Designing a minibinder against a Burkholderiaceae Rap1a immunity protein domain-containing protein

Target sequence: MSESEWDSVLTHIDSGNAAWVALVPKLAAGTDGGNSEDLGIGLAYALPKNPKAVLQAIDPDNGPVLGVSRVCSAPFIEDTVKDIPAYIKRAKVALSKVRDPSLQDVKKACLAELAKP

Starting binder: SRRAARAASLAALNNASFSKKFLRSLWRRNKDAFLELAEILVAQGGEPMAESKKAAEEVKKEMEAEEEEEEEQ

Predicted starting complex, target first:
Amino acid sequence: MSESEWDSVLTHIDSGNAAWVALVPKLAAGTDGGNSEDLGIGLAYALPKNPKAVLQAIDPDNGPVLGVSRVCSAPFIEDTVKDIPAYIKRAKVALSKVRDPSLQDVKKACLAELAKP
Amino acid sequence: SRRAARAASLAALNNASFSKKFLRSLWRRNKDAFLELAEILVAQGGEPMAESKKAAEEVKKEMEAEEEEEEEQ
């Protein structure tokens, strides 16, 4: 699989585009290793931009890749997010706007994870 | 630092296209992910995605024909 084309997929996910974020659970089924880690980090990038789509993509049956403890832990590496506390504040504000009744349990879990030191 | 490099290339997002080689690999690894990506390319449209949409349609026909041929034997 081409690195540049995989990078393009990840960039679409990172943008918070709802259709691309919704693709993540299907992509996770066919990936392993570092590519799987990329998907969890991608959802974390998308979280403040489109929290509803990210909450819908969280998959407790694939916890190590797409679980709340992965997606909502600010799992960024390599200095790509320079101000983690500012990111957490933005993510909490974005999550607070999610009103969908079906998402409130996963929203609460995600907020609790973001609150951990 | 692949993640940092991808962040820096966000501006190229609208010009990205997917080759048939990448799309065939995706079908073989995960057919459901291929089908969903193909639907995204149709729905989001635009000139940057048009080549990827056409390539995905051609790969889908190709892979389905290969599957039918294998089932007949």

Every structure and binding outcome here is computed, and none is measured.

1. What happens with asparagine in place of the binder's Arg2 and phenylalanine in place of its Arg6? Prediction: Binding is reduced. Neither the start nor this helix 1 variant docks reliably, so contacts cannot say why. The start remains the template, the design that receives the next mutations.

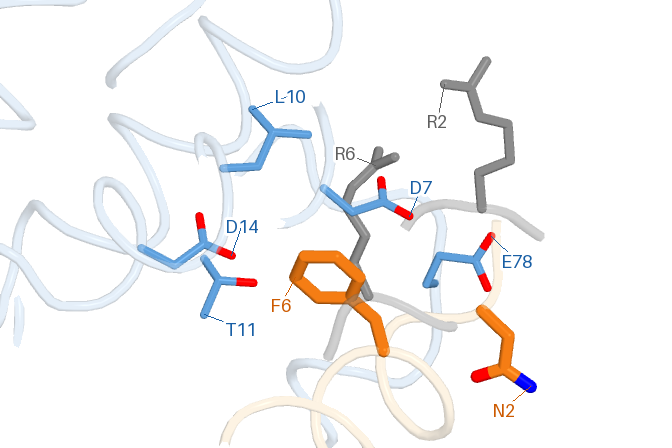
Binder Asn2 and Phe6 with target Asp7, Leu10 and Asp14, with old side chains gray, new ones orange and target residues blue. In every panel, a dashed line is a polar contact in that particular model; a bond that most other predictions lack is treated as absent in the text.

2. What about serine in place of Asn30 and methionine in place of Glu36? Prediction: Binding is greatly improved, and this becomes the template. A defined pose appears: Ser30, in a loop, hydrogen-bonds to the backbone of target Lys26, while Met36 in helix 3 lies against target Ala22, Leu23 and Lys26. Methionine plausibly suits this largely nonpolar patch, but neither mutation can be credited alone.

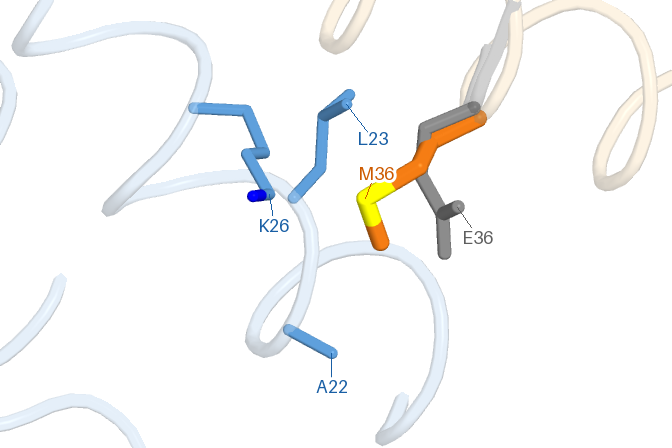
Methionine in place of Glu36, with target Ala22, Leu23 and Lys26.

3. How does serine fare in place of both Ala4 and Met36? Prediction: The pair is neutral and is not kept. Position 4 in helix 1 loses a backbone hydrogen bond to target Glu78. Ser36 gives up target Ala22 and Leu23 but hydrogen-bonds to target Lys26, which may compensate.

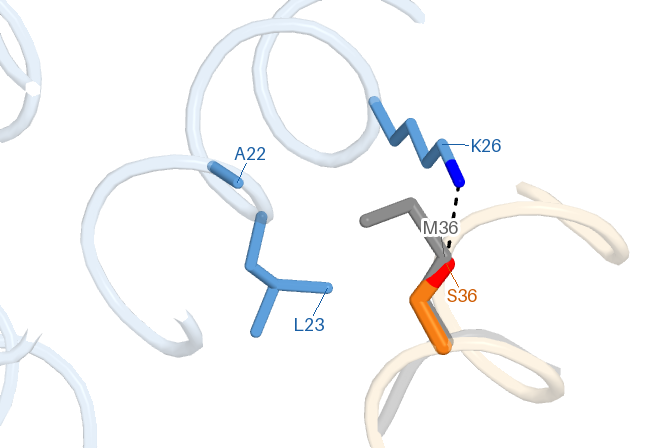
Serine in place of Met36, with target Ala22, Leu23 and Lys26.

4. What follows from leucine in place of both Ala4 and Ala8, with isoleucine in place of Ala16? Prediction: Binding is unchanged, as is the template. The larger loop residue Ile16 rests on target Ser4 and Ser8, but the leucines find little to touch. Lost hydrogen bonds to target Glu78 and Asn17 may offset the new packing.

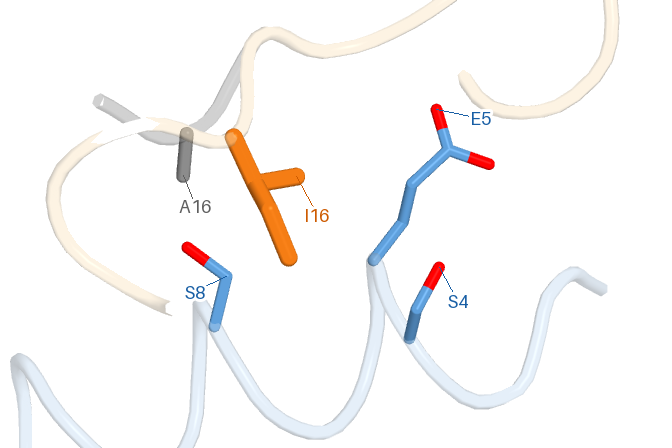
Isoleucine in place of Ala16, with target Ser4, Glu5 and Ser8.

5. What about serine in place of both Ala4 and Arg6, with lysine in place of Ala33? Prediction: The set is strongly deleterious and is dropped. No reliable pose remains. In the template, Arg6 forms a salt bridge with target Asp14, and Ala33 in helix 3 nestles against target Lys26 and Leu27, where a long, positive side chain may fit poorly.

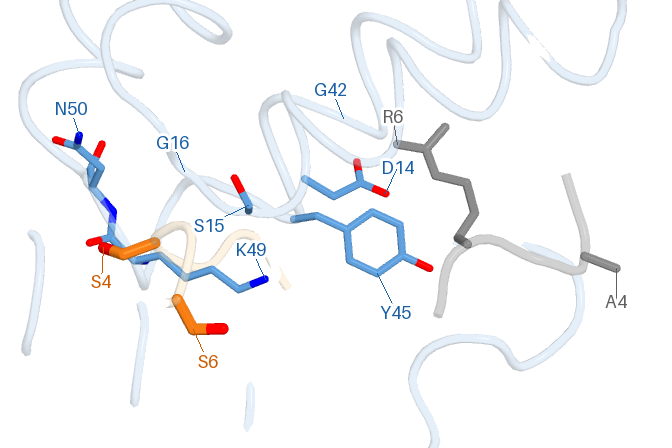
Serine in place of Ala4 and Arg6, with target Asp14 and Tyr45.

6. How does the binder respond to arginine in place of Ser17 and tryptophan in place of Asp32? Prediction: Binding is greatly weakened, so the template stays. Loop residue Ser17 only grazes target Glu5, while Asp32 in helix 3 pairs with target Lys26. Tryptophan cannot supply that charge, but the variant docks too uncertainly to reveal the cause.

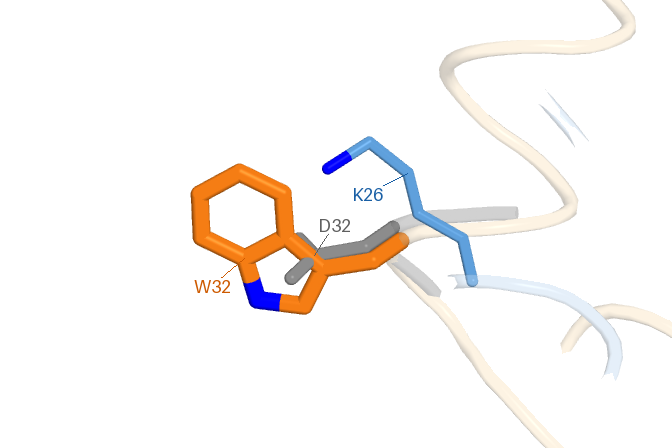
Tryptophan in place of Asp32, with target Lys26.

7. What comes of lysine in place of Arg6 and isoleucine in place of Gln44? Prediction: The effect is negative, and neither is kept. Arg6 reaches target Leu10, Asp14, Asp38 and Tyr45, whereas Lys6 meets only target Asp7. In helix 3, Ile44 touches target Trp20 but cannot make glutamine's hydrogen bonds to target Asn17 and Trp20. Either loss could matter.

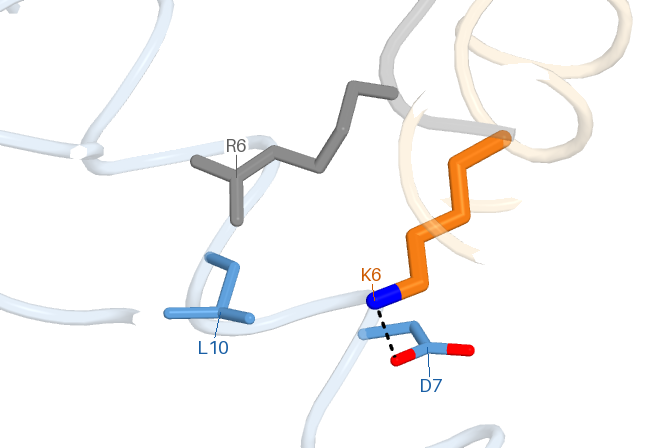
Lysine in place of Arg6, with target Asp7 and Leu10.

8. What about phenylalanine in place of Arg3 and threonine in place of Ser9? Prediction: Binding is essentially unchanged, and the template stands. Position 3 in helix 1 swaps a salt bridge with target Asp38 for nonpolar contact with target Ile41 and Ile77, perhaps an even trade. Thr9 makes no lasting contact.

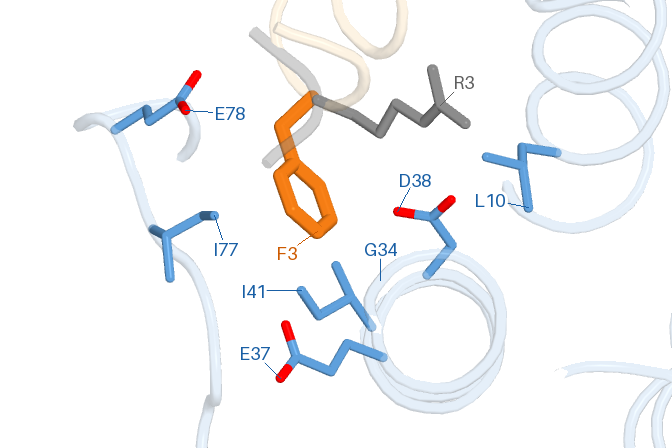
Phenylalanine in place of Arg3, with target Asp38, Ile41 and Ile77.

9. What if phenylalanine in place of Arg3 comes with serine in place of Leu13 and valine in place of Phe22? Prediction: Binding is sharply diminished, and the set is discarded. The pose becomes uncertain. Template Leu13 in helix 1 covers target Thr11 and His12, and Phe22 in helix 2 covers target Met1, Glu5 and Val9. Since trial 8 tolerates Phe3, shrinking these two hydrophobic residues is the likelier cause.

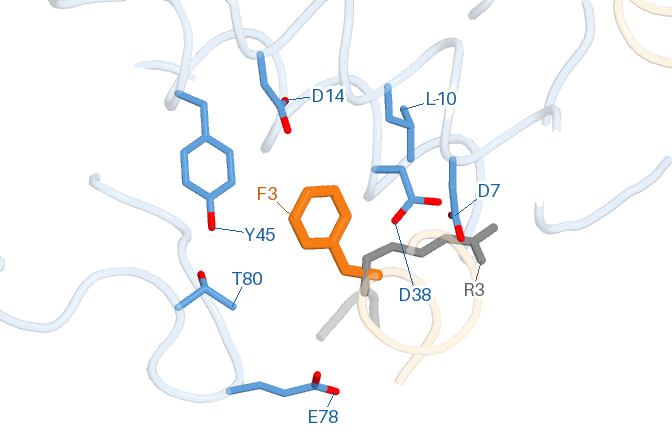
Phenylalanine in place of Arg3, with target Asp14, Asp38 and Tyr45.

10. How do asparagine in place of Ser17 and isoleucine in place of Leu26 fare? Prediction: They are beneficial, and both enter the template. Asn17 still only brushes target Glu5, and Ile26 in helix 2 skims target Met1 and Leu27. Binder Phe22 gains contact with target Trp6, suggesting an indirect benefit, although binder Gln44 loses its hydrogen bond to target Trp20.

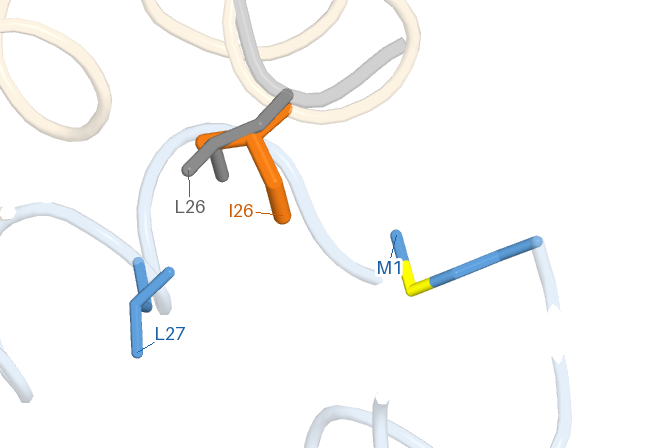
Isoleucine in place of Leu26, with target Met1 and Leu27.

11. What happens with asparagine in place of Asp32 and phenylalanine in place of Leu37? Prediction: The effect is strongly negative, so neither stays. Position 32 nearly loses touch with target Lys26. Phe37 in helix 3 keeps leucine's contacts with target Trp20 and Leu23 and adds target Val9. Its bulk may shift the binder, since contacts with target Glu3, His12 and Asn17 disappear.

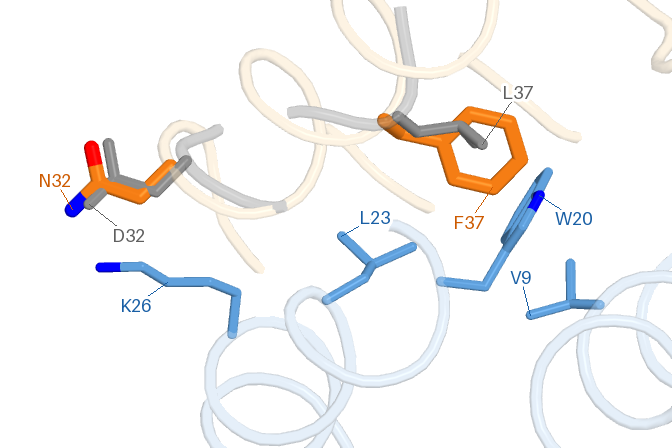
Phenylalanine in place of Leu37 and asparagine in place of Asp32, with target Val9, Trp20, Leu23 and Lys26.

12. What about threonine in place of Ser9 and lysine in place of Phe22? Prediction: Binding is greatly reduced, and the template holds. The variant has no dependable pose. Thr9 is tolerated in trial 8, which points to Lys22: it puts a charge where an aromatic ring lies against target Met1, Glu5, Trp6 and Val9.

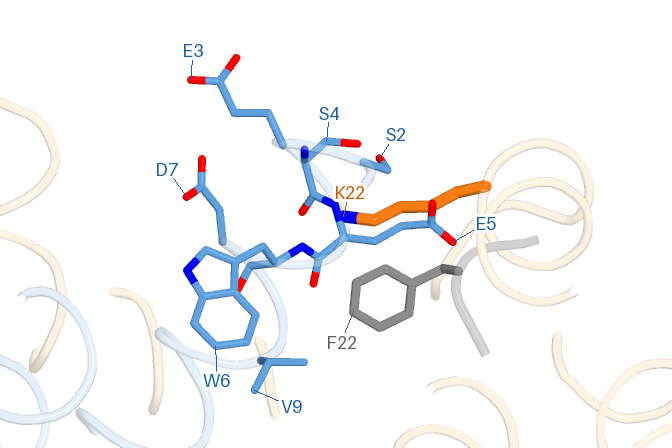
Lysine in place of Phe22, with target Glu5, Trp6 and Val9.

13. What follows from phenylalanine in place of Asn17 and histidine in place of Arg29? Prediction: The pair weakens binding greatly and is dropped. Position 17 stays marginal. In helix 2, the shorter His29 keeps the hydrogen bond to the backbone of target Gly30 but loses target Met1, and binder Gln44 no longer bonds to target Asn17. These modest changes hardly explain so large an effect.

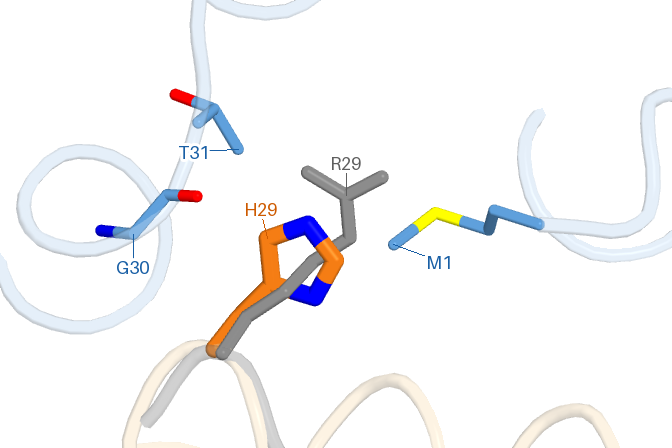
Histidine in place of Arg29, with target Met1, Gly30 and Thr31.

14. How about tyrosine in place of Arg2, glutamate in place of Arg3 and serine in place of Phe18? Prediction: They are highly deleterious, and none is kept. Docking becomes unreliable. The template's arginines pair with target Glu3 and Asp38, and its loop residue Phe18 sits against target Glu5, Ser8, Val9 and Trp20. Charge repulsion and loss of the ring are both plausible causes.

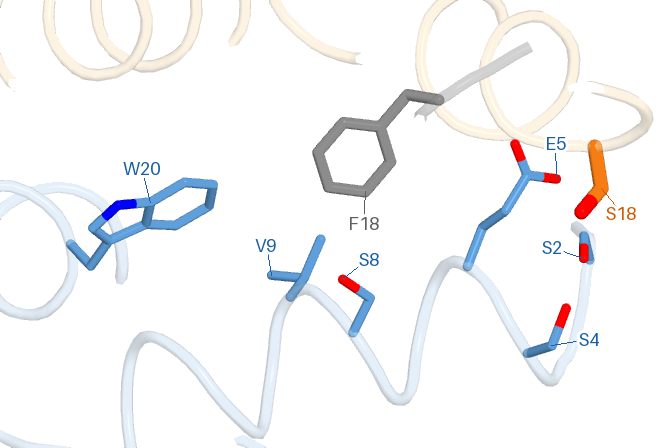
Serine in place of Phe18, with target Glu5, Ser8, Val9 and Trp20.

15. What comes of arginine in place of Ser19, leucine in place of Arg29 and valine in place of Met36? Prediction: Binding is severely diminished, leaving the template as it is. No clear pose emerges. Loop residue Ser19 hydrogen-bonds to target Glu5, and Arg29 to the backbone of target Gly30, which leucine's side chain cannot do. Valine may also fall short of target Ala22 and Leu23, but the effects cannot be separated.

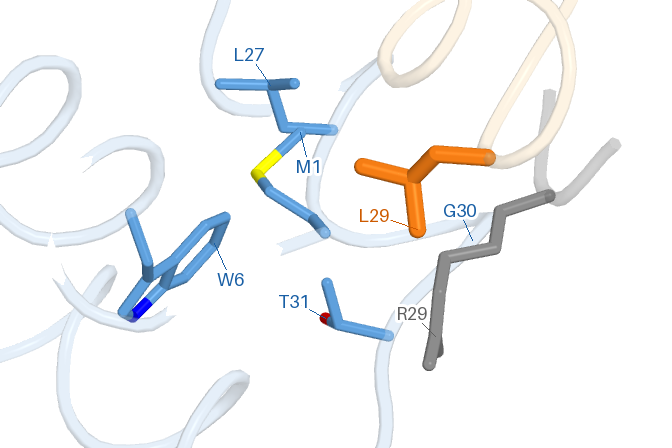
Leucine in place of Arg29, with target Met1 and Gly30.

16. What about histidine in place of Arg2, threonine in place of Leu13 and arginine in place of Ser19? Prediction: Binding is reduced, and the set is not adopted. His2 loses the salt bridge to target Glu3, and the smaller Thr13 leaves target Thr11. Arg19 keeps its backbone hydrogen bond to target Glu5, so the helix 1 losses may matter more.

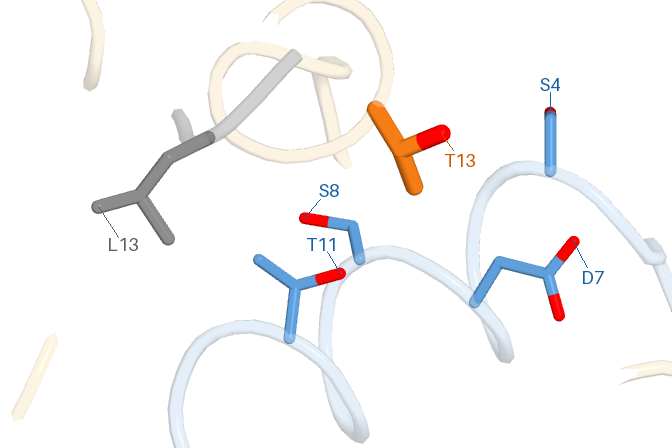
Threonine in place of Leu13, with target Ser4, Ser8 and Thr11.

17. What happens with methionine in place of Arg6, glutamate in place of Leu10 and proline in place of Asp32? Prediction: Together they boost binding, and all three join the template. Met6 gives up the salt bridge to target Asp14 and lies against target Asp7 and Leu10, while Glu10 and Pro32 make only glancing contact. Binder Arg2, Leu13 and Met36 gain contacts with target Asp7, Ser8 and Lys26, respectively, so the benefit may come from resettling the interface.

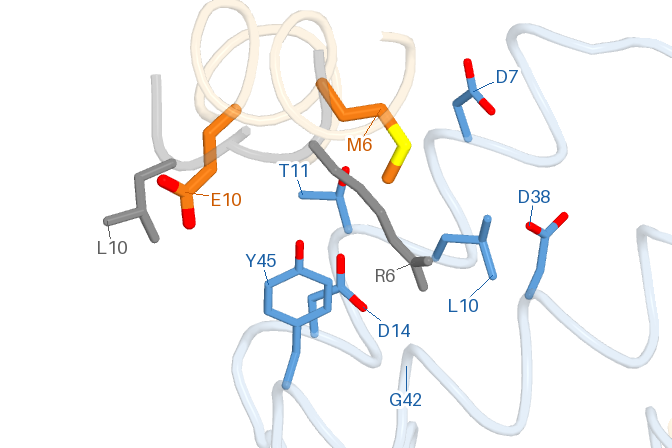
Methionine in place of Arg6 and glutamate in place of Leu10, with target Asp7, Leu10, Thr11 and Asp14.

18. How do valine in place of Arg2, serine in place of Phe18 and methionine in place of Gln44 fare? Prediction: The effect is strongly negative, and the template stays. The pose is no longer trustworthy. The mutations remove salt bridges to target Asp7 and Asp38, aromatic packing against target Val9 and Trp20, and a hydrogen bond to target Asn17. Any of these could contribute.

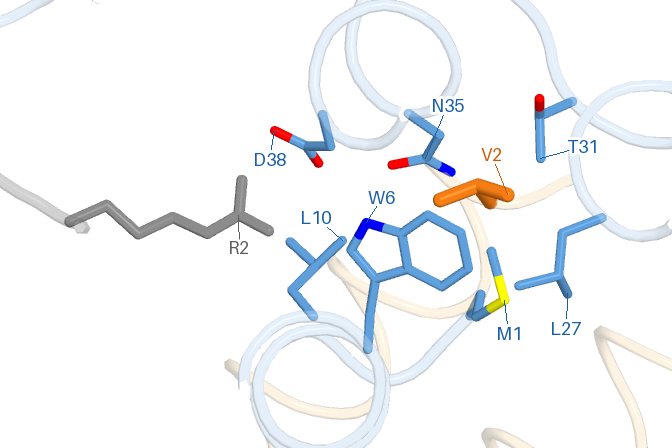
Valine in place of Arg2, with target Trp6, Leu10 and Asp38.

The best design comes from trial 17 and has greatly improved predicted binding over the start, with a confidently modelled interface. It carries Met6, Glu10, Asn17, Ile26, Ser30, Pro32 and Met36.

Final binder: SRRAAMAASEAALNNANFSKKFLRSIWRRSKPAFLMLAEILVAQGGEPMAESKKAAEEVKKEMEAEEEEEEEQ

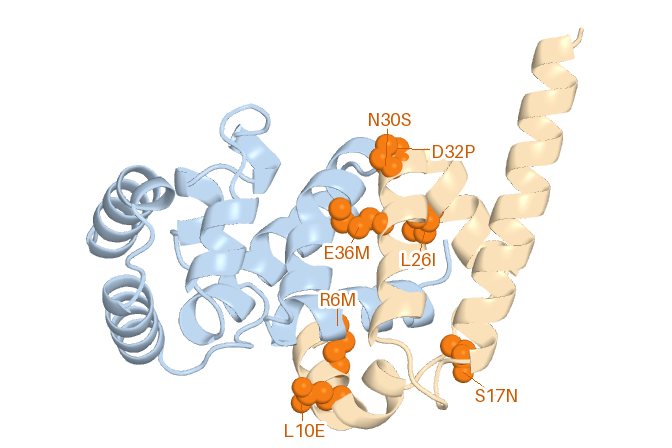
The final complex, with the target pale blue, the binder pale orange and side chains that differ from the start as orange spheres.

The predictions favor a hydrophobic center: aromatic Phe18 and Phe22 over target Trp6, Val9 and Trp20, Leu13 against target Ser8 and Thr11, and Ala33, Met36, Leu37 and Ile40 along the target helix from Ala19 to Leu27. Around it, they favor positive Arg2 and Arg3 facing target Asp7, Asp14 and Asp38, and hydrogen bonds from Ser19, Asn14, Gln44 and Ser30 to target Glu5, His12, Asn17 and Lys26, respectively. Binder positions 6 and 32 need no charge, and an earlier template tolerates phenylalanine at 3 or serine at 36.

The predictions disfavor small or charged replacements for the binder's Phe18 and Phe22, small polar residues at 13, bulkier ones at 33 or 37, and the loss of Arg2, Arg29 or Gln44. Because every trial combines mutations, each of these preferences is an inference.